A proline lay in one of the target's strands, its ring offering a small nonpolar surface among valines, isoleucines and a nearby tyrosine. The target was a gliding motility-associated-like protein from Taibaiella, possibly just one domain of it, and its partner was an 85-residue minibinder. All structures and changes in binding described here came from computation, not experiment.

Target sequence: MRNKIVLAFFTAVISSTAFAQQEQSVSSCTDKVMHAELVSLDKSFEQQGFSVIMFNSMSMPSGSYVPVQLNMEQGKMYQINFLASKDFQQYNLTLIDKDRKKLINKKVKQGGSNRLSESFAAPYTGNYIIVLSQKVKGQPEACGGISILKSK

Starting binder: VDDEDDLDAFIREYLDILWEFADRAYKLAKEYRKAGKDPRDIKPSDFPDDADWDIRISVSSGYLQLRFFTNDDSPPIRLLIPLND

Predicted starting complex, target first:
Amino acid sequence: MRNKIVLAFFTAVISSTAFAQQEQSVSSCTDKVMHAELVSLDKSFEQQGFSVIMFNSMSMPSGSYVPVQLNMEQGKMYQINFLASKDFQQYNLTLIDKDRKKLINKKVKQGGSNRLSESFAAPYTGNYIIVLSQKVKGQPEACGGISILKSK
Amino acid sequence: VDDEDDLDAFIREYLDILWEFADRAYKLAKEYRKAGKDPRDIKPSDFPDDADWDIRISVSSGYLQLRFFTNDDSPPIRLLIPLND
Repeated sequence: MRNKIVLAFFTAVISSTAFAQQEQSVSSCTDKVMHAELVSLDKSFEQQGFSVIMFNSMSMPSGSYVPVQLNMEQGKMYQINFLASKDFQQYNLTLIDKDRKKLINKKVKQGGSNRLSESFAAPYTGNYIIVLSQKVKGQPEACGGISILKSK
Repeated sequence: VDDEDDLDAFIREYLDILWEFADRAYKLAKEYRKAGKDPRDIKPSDFPDDADWDIRISVSSGYLQLRFFTNDDSPPIRLLIPLND
């Protein structure tokens, strides 16, 4: 099921256009309110001795998945903060380990908070993948904010 | 069909390749630092070719972004990898 027939040669044919798109960050988005909210949320954890190791504001296509890699250290605590669009119908945050187990699997529907804060104690040193998504009514995409903090 | 089935399908289809490249990127950044080099100088040629995927790599602001292009008009899957440890 490589259902993704290699479109690589078609992509290669438009390489001059691809060159311009490769140099641009497609994950950035400008939402001053969301940015300020995420900064404020992070400050509460920084006062508890956490340090920000990731902070990204990204444009998320509605219903699409955005994977984020994170290397974590066994015995350290991590705070994973996500801000969905205020117009979200639903969003999801799933943390996956090396054995493909869902260590965190949170889904929030409209009516819940657009702010998700998850505390996590890493069971091993190594790679983890966070899969993010949100659905936003009547919009093809919306901003989402992710920050990760690490204990000392 | 609900959102859990869609998530499981995404994981089944893409997690292996995402994991492989995340691991390669992490190791490569580590080797750059060990050699006294800036991980922001990582280039697409530092990654082996993958016959099943058209992968484009960019670096900005301490992040490595891998974009996995498919054979349809779907937006690419965007894997973000922090270069700071």

That proline was the target's Pro67. The binder's first helix lay across it and reached toward a loop carrying the target's Lys98, Arg100 and Lys102. The binder's third strand paired with the target's backbone at Pro67 and Gln69. Each trial mutated the running best, beginning with this design.

The first trial changed Trp19 to Phe in the binder's helix and was predicted to be beneficial. The smaller ring touched the same target residues as the indole: Asp97, Lys98, Asn127, Tyr128 and Ile129. The binder shifted, however, bringing its Pro82 against the target's Met54 and Gln69, while its Tyr63 left Met54 and Phe55 for Asn56. Less bulk may have let it settle better. This became the running best.

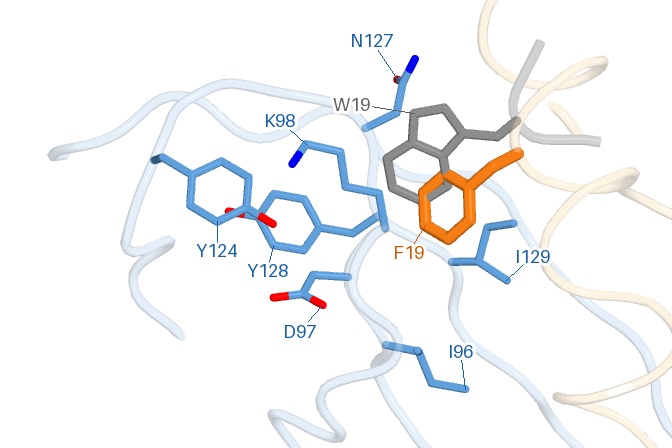
Trp19 to Phe near the target's Lys98, Asn127 and Ile129, with the old side chain gray, the new one orange and target residues blue. Only one of the repeated predictions is pictured each time, with dashes for its possible hydrogen bonds; only those that persist from model to model count as bonds in the text.

Trp53 to Ile, in a binder loop, was predicted to be neutral. Neither side chain made steady contact with the target. Although the pose moved and the binder's Tyr63 lost its hydrogen bond to the target's Asn56, the running best stayed as it was.

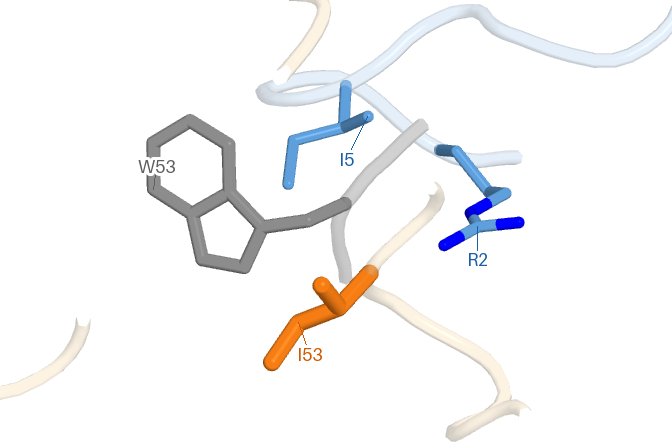
Trp53 to Ile, with the old binder laid onto the new pose and the target's Arg2 and Ile5 drawn.

Changing Phe10 to Glu in the helix was predicted to be strongly deleterious. The phenyl ring had covered the target's Tyr65, Pro67 and Val131, whereas glutamate reached only Tyr65. The binder shifted, and its Ile11 came off the target's Ile96. A charged group, which is costly to strip of water, was probably a poor substitute on this nonpolar patch.

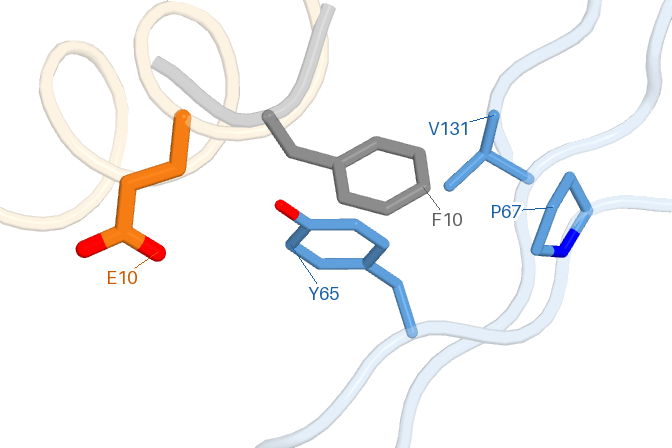
Phe10 to Glu beside the target's Tyr65, Pro67 and Val131.

Asp49 to Ser, Ala51 to Met and Arg78 to Ala were together predicted to be neutral. The first two, in a binder loop, gave up a salt bridge to the target's Arg2 and faint contacts nearby. On the third strand, alanine lost the arginine's hydrogen bond to the backbone of the target's Ser59. These links seemed dispensable, though a shift that set the binder's Leu15 on the target's Ile129 may have compensated.

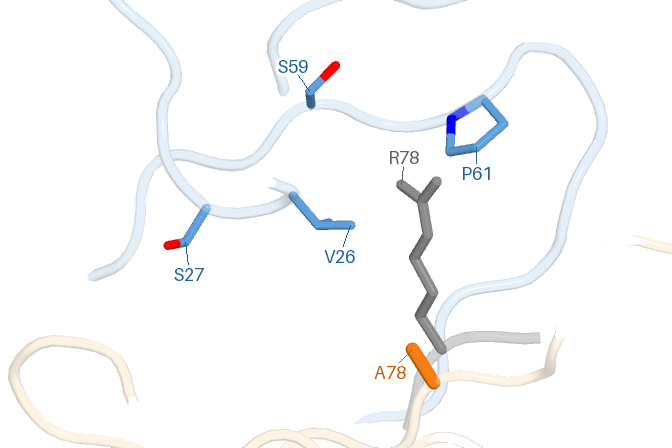
Arg78 to Ala near the target's Val26, Ser27, Ser59 and Pro61.

Next came Gly62 to Asp with Tyr63 to Ile, a pair predicted to be beneficial. Loop position 62 had no steady target contact either way. On the binder's second strand, Tyr63 had hydrogen-bonded to the target's Asn56, and isoleucine instead rested against Met54. That nonpolar pairing was a plausible source of the gain, but it was never tested alone. Both mutations were carried forward.

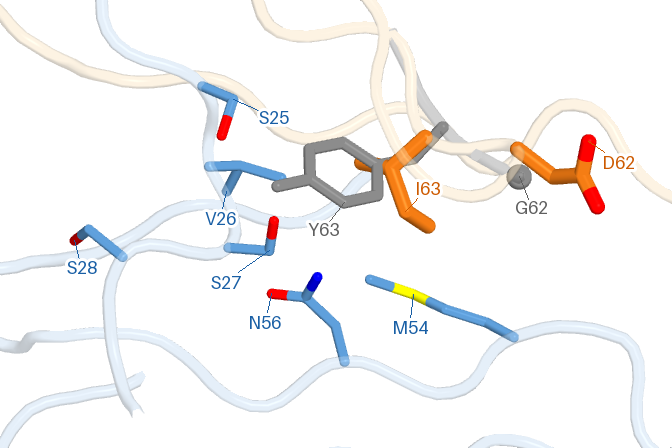
Tyr63 to Ile and Gly62 to Asp near the target's Val26, Met54 and Asn56.

For Tyr26 to Phe with Leu79 to Tyr, the prediction was neutral. Without its hydroxyl, helix residue 26 lost a hydrogen bond to the target's Asn71 but lay against both Asn71 and Gln69. On the third strand, tyrosine kept the leucine's contact with the target's Pro67 and traded Val68 for Gln69 and Ile129. Gains and losses may have balanced, and neither mutation was kept.

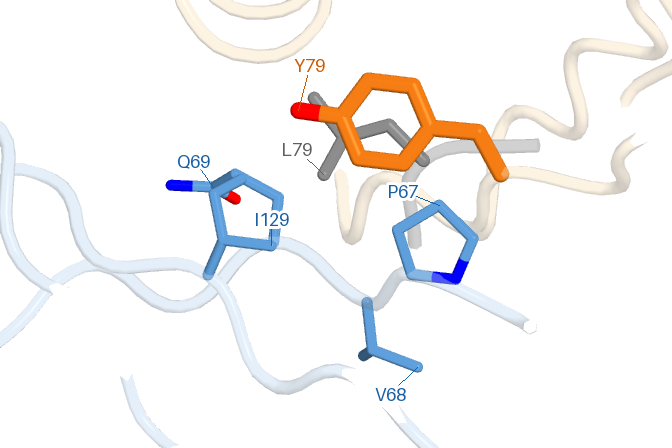
Leu79 to Tyr among the target's Pro67, Val68, Gln69 and Ile129.

Glu4 to Gln, Leu79 to Arg and Leu80 to Pro were predicted to be severely deleterious as a set. Glu4 had formed a salt bridge with the target's Lys102 and a hydrogen bond with Asn105, both of which glutamine only grazed. The leucines had covered the target's Met54, Val66, Pro67 and Val68, and Leu80 had supplied the backbone pairing. The binder now adopted a different pose, with positions 79 and 80 merely brushing the target's His35. Proline lacks the backbone NH needed for that pairing, and arginine brings charge to a nonpolar surface, so either could have dislodged the strand.

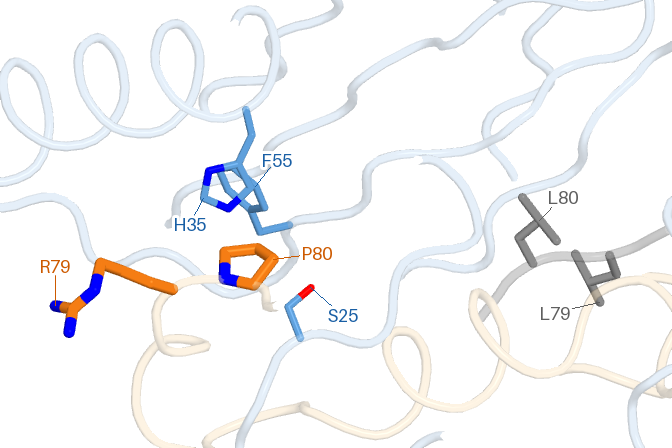
Leu80 to Pro and Leu79 to Arg, with the old binder laid onto the new pose and the target's Ser25, His35 and Phe55 drawn.

Asp5 to Glu was predicted to have a neutral effect. It preserved the charge at a helix position that had no steady contact with the target before or after.

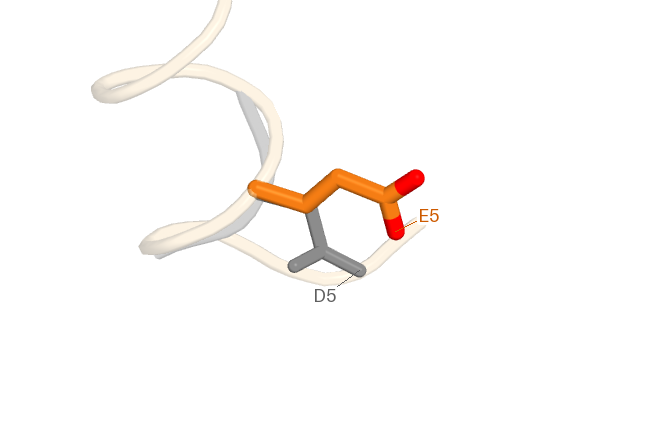
Asp5 to Glu, with no target residue close enough to be drawn.

Lengthening Asn84 to Gln, in the binder's tail, also came out neutral in the prediction. Asparagine had leaned on the target's Ile53, while glutamine only skimmed Val52 and Ile53. This peripheral contact apparently mattered little.

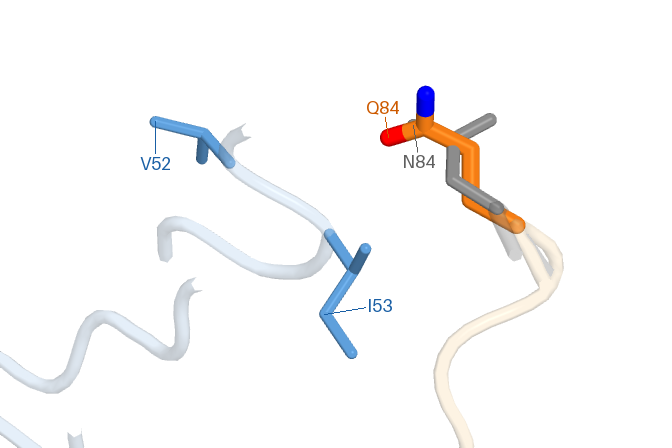
Asn84 to Gln beside the target's Val52 and Ile53.

Asp16 to Glu combined with Pro82 to Tyr was predicted to be deleterious. The helix lost the salt bridge from Asp16 to the target's Arg100. On the third strand, proline had sat against the target's Met54 and Gln69; tyrosine kept Met54, added Ile53 and hydrogen-bonded to its backbone. But the pose shifted, and the binder's Ile63 and Leu79 left the target's Met54 and Val68, respectively. The new contacts may have come at the expense of the surrounding fit.

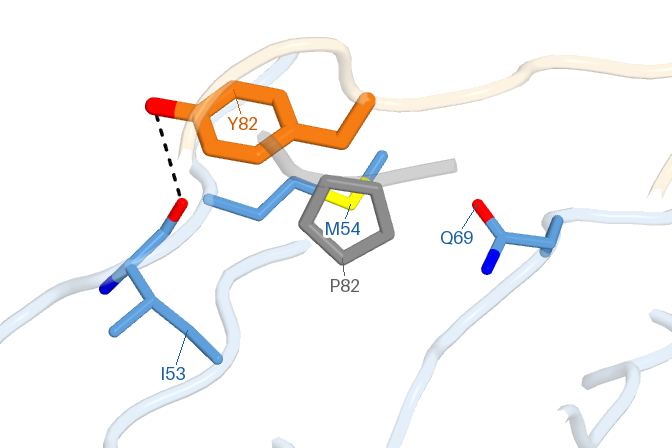
Pro82 to Tyr near the target's Ile53, Met54 and Gln69.

A neutral prediction followed for Arg12 to Thr. Both side chains made only glancing contact with the target's Arg100, so removing a positive charge from this part of the helix seemed to relieve little repulsion.

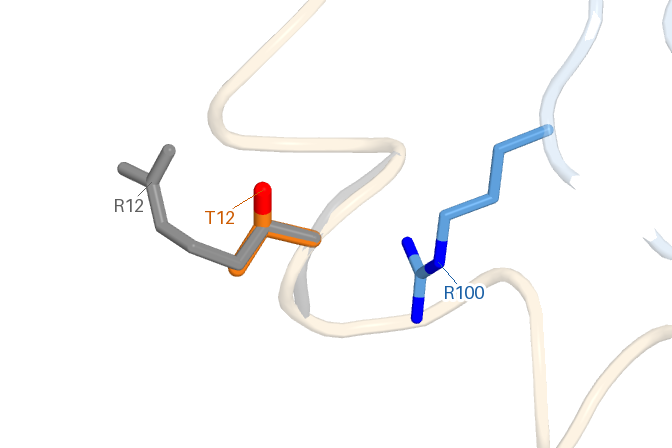
Arg12 to Thr near the target's Arg100.

Asp16 to Glu, this time with Phe19 to Met, was predicted to be neutral. Methionine, flexible and nonpolar, touched the same target residues as phenylalanine, suggesting that position 19 did not need a ring. The salt bridge to the target's Arg100 disappeared again, now without a net penalty, which pointed toward Tyr82 as the likelier cause of the earlier decline. The running best retained Asp16 and Phe19.

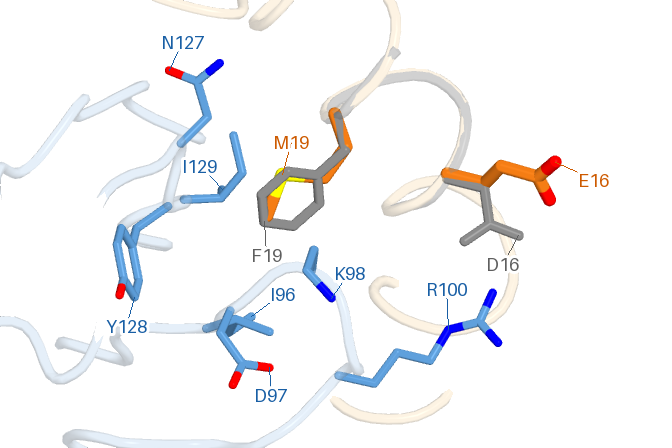
Phe19 to Met and Asp16 to Glu near the target's Lys98, Arg100, Asn127 and Ile129.

The combination of Asp6 to Asn, Leu7 to Tyr and Ile81 to Leu was predicted to be deleterious. Position 6 still grazed the target's Tyr65, and position 81 still touched Gln69. Tyr7 kept the leucine's contacts with the target's Tyr65, Thr94 and Val131, reached Asn92 and Ser133, and added hydrogen bonds. Meanwhile, the binder's Asp3 and Glu4 lost their links to the target's Gln90 and Lys102, and its Ile77 left Pro67. The larger ring may have disturbed its neighbors, though the three mutations could not be separated.

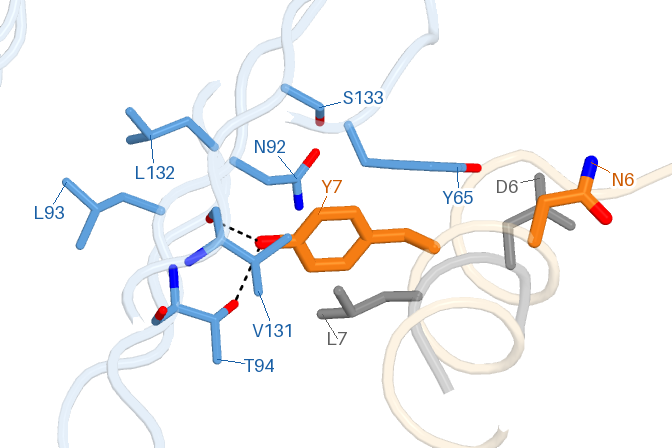
Leu7 to Tyr and Asp6 to Asn near the target's Tyr65, Asn92, Thr94 and Val131.

Ile63 to Glu, Pro82 to Gln and Asp85 to Gln were jointly predicted to be deleterious. Glu63 exchanged packing on the target's Met54 for a hydrogen bond to Asn56. Gln82 kept Met54 but left Gln69 and bonded to the backbone of Ile53, while Gln85, in the tail, bonded to the target's Gln69 and Asn71. The binder's Leu80 also came off Met54. Exposed hydrogen bonds compete with water, and these probably failed to repay the lost nonpolar contact.

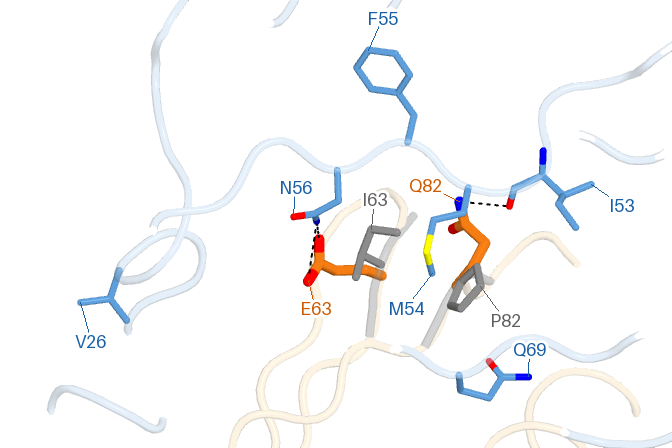
Pro82 to Gln and Ile63 to Glu around the target's Ile53, Met54, Asn56 and Gln69.

The prediction for Ala22 to Ser with Leu79 to Thr was deleterious. Serine stayed against the target's Gln69, as alanine had, while the shorter threonine kept Pro67 but lost Val68. Tyrosine at 79 had also lost Val68, but had found other partners, so reduced coverage overall was the more likely problem. Serine's weaker preference for helices may have contributed.

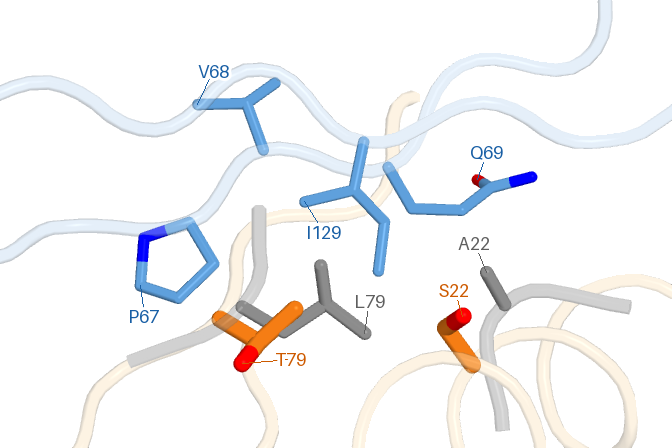
Leu79 to Thr and Ala22 to Ser near the target's Pro67, Val68, Gln69 and Ile129.

Asp3 to Asn was predicted to be neutral. At the start of the helix, aspartate had hydrogen-bonded to the target's Gln90 and formed salt bridges with Lys107 and Lys135, whereas asparagine only brushed Tyr65. The contacts alone did not explain why losing these links cost so little.

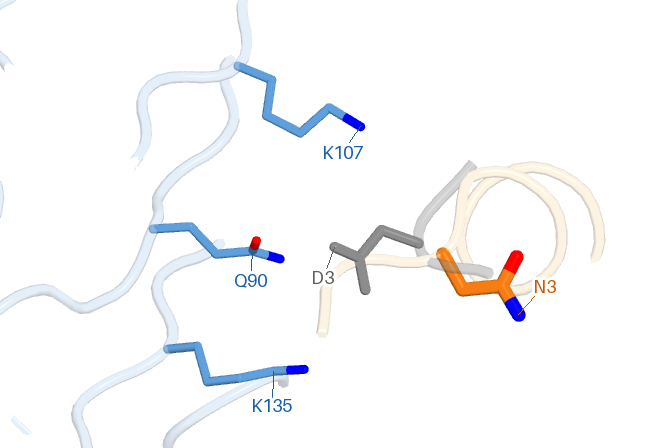
Asp3 to Asn with the target's Gln90, Lys107 and Lys135.

Tyr26 to Arg, Lys43 to Asn and Ser74 to Asp were together predicted to be beneficial. The latter two sat in binder loops without steady target contact. Tyrosine had hydrogen-bonded to the target's Asn71; arginine still lay against it but bonded to both the side chain and backbone of Gln69. The binder's Pro82 also gained the target's Leu70, and its Asp85 engaged Ile53 and Asn71. Arginine's reach and multiple hydrogen-bond donors plausibly suited this polar edge, although no trial isolated it. All three joined the running best.

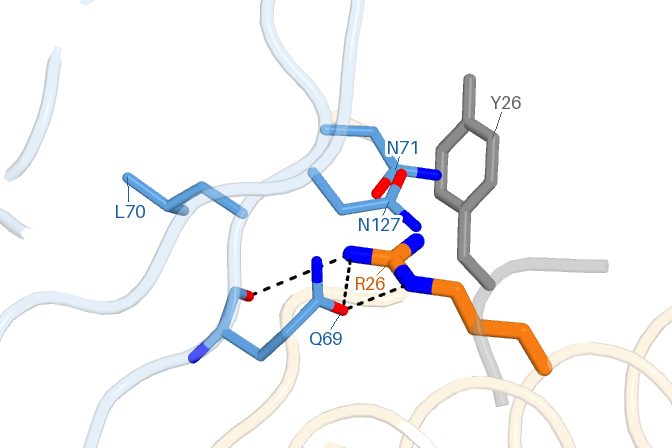
Tyr26 to Arg beside the target's Gln69, Leu70, Asn71 and Asn127.

Leu18 to Ser, Arg26 to Ala and Arg56 to Asn were predicted to be deleterious in combination. Leu18 had bridged the target's Pro67 and Ile129 from the helix, and serine scarcely reached either. Alanine lost the arginine's contacts with the target's Gln69 and Asn71, while position 56, on the binder's first strand, had no steady contact in either form. Either shortened helix residue could have accounted for the decline.

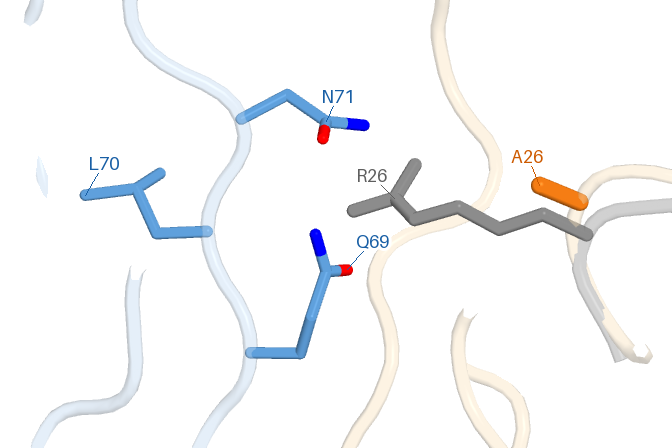
Arg26 to Ala near the target's Gln69, Leu70 and Asn71.

Phe10 to Glu, Asp52 to Lys and Arg78 to Pro gave a deleterious prediction. Glu10 held none of the ring's contacts with the target's Tyr65, Pro67 and Val131, and loop position 52 remained without a steady partner. Pro78 touched the target's Pro67 in place of the arginine's Ser27 and Ser59. The pose shifted, breaking the salt bridge from the binder's Glu4 to the target's Lys102. Given its earlier result alone, Glu10 was the leading suspect.

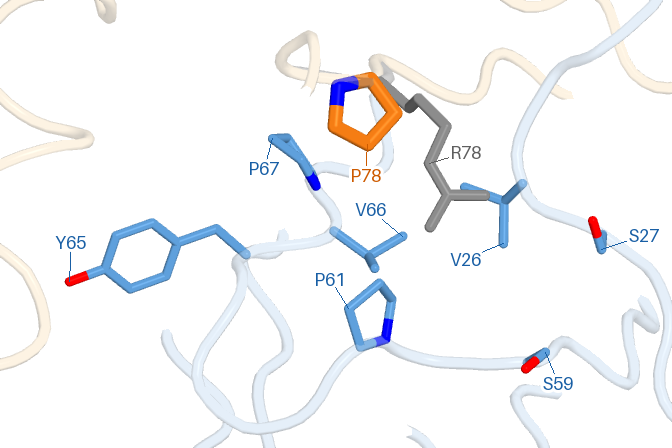
Arg78 to Pro near the target's Ser27, Ser59, Val66 and Pro67.

The best design overall carried Trp19 to Phe, Tyr26 to Arg, Lys43 to Asn, Gly62 to Asp, Tyr63 to Ile and Ser74 to Asp. It was predicted to bind far better than the starting design, with a confidently modelled interface.

Final binder: VDDEDDLDAFIREYLDILFEFADRARKLAKEYRKAGKDPRDINPSDFPDDADWDIRISVSSDILQLRFFTNDDDPPIRLLIPLND

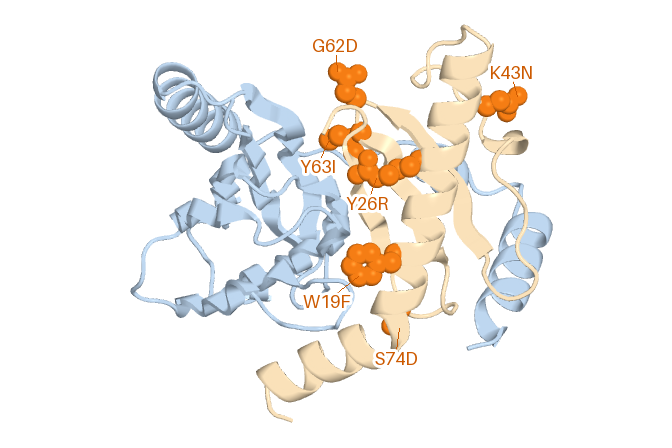
The final complex, with the target pale blue, the binder pale orange and side chains that differ from the start shown as orange spheres.

The predictions favored a binder that covered the target's Tyr65, Pro67, Ile96, Ile129 and Val131 with nonpolar helix residues. Phe10 had the clearest support, flanked by Leu7, Ile11, Leu15 and Leu18. At binder position 19, phenylalanine was preferred to tryptophan, and methionine appeared tolerable. The favored designs also kept the strand pairing through Leu80, a sizeable, largely nonpolar residue at 79, and Ile63 and Pro82 against the target's Met54.

At the polar rim, the predictions favored the set that placed Arg26 beside the target's Gln69. The binder's Glu4, Asp8 and Asp16 complemented the target's Lys102 and Arg100, though some salt bridges could be lost at little predicted cost. The clearest thing to avoid was glutamate at binder position 10. With less certainty, because they came in groups, the predictions also disfavored proline at 80, arginine or threonine at 79, serine at 18, tyrosine at 7 or 82, and trading the packing around the target's Met54 for extra hydrogen bonds.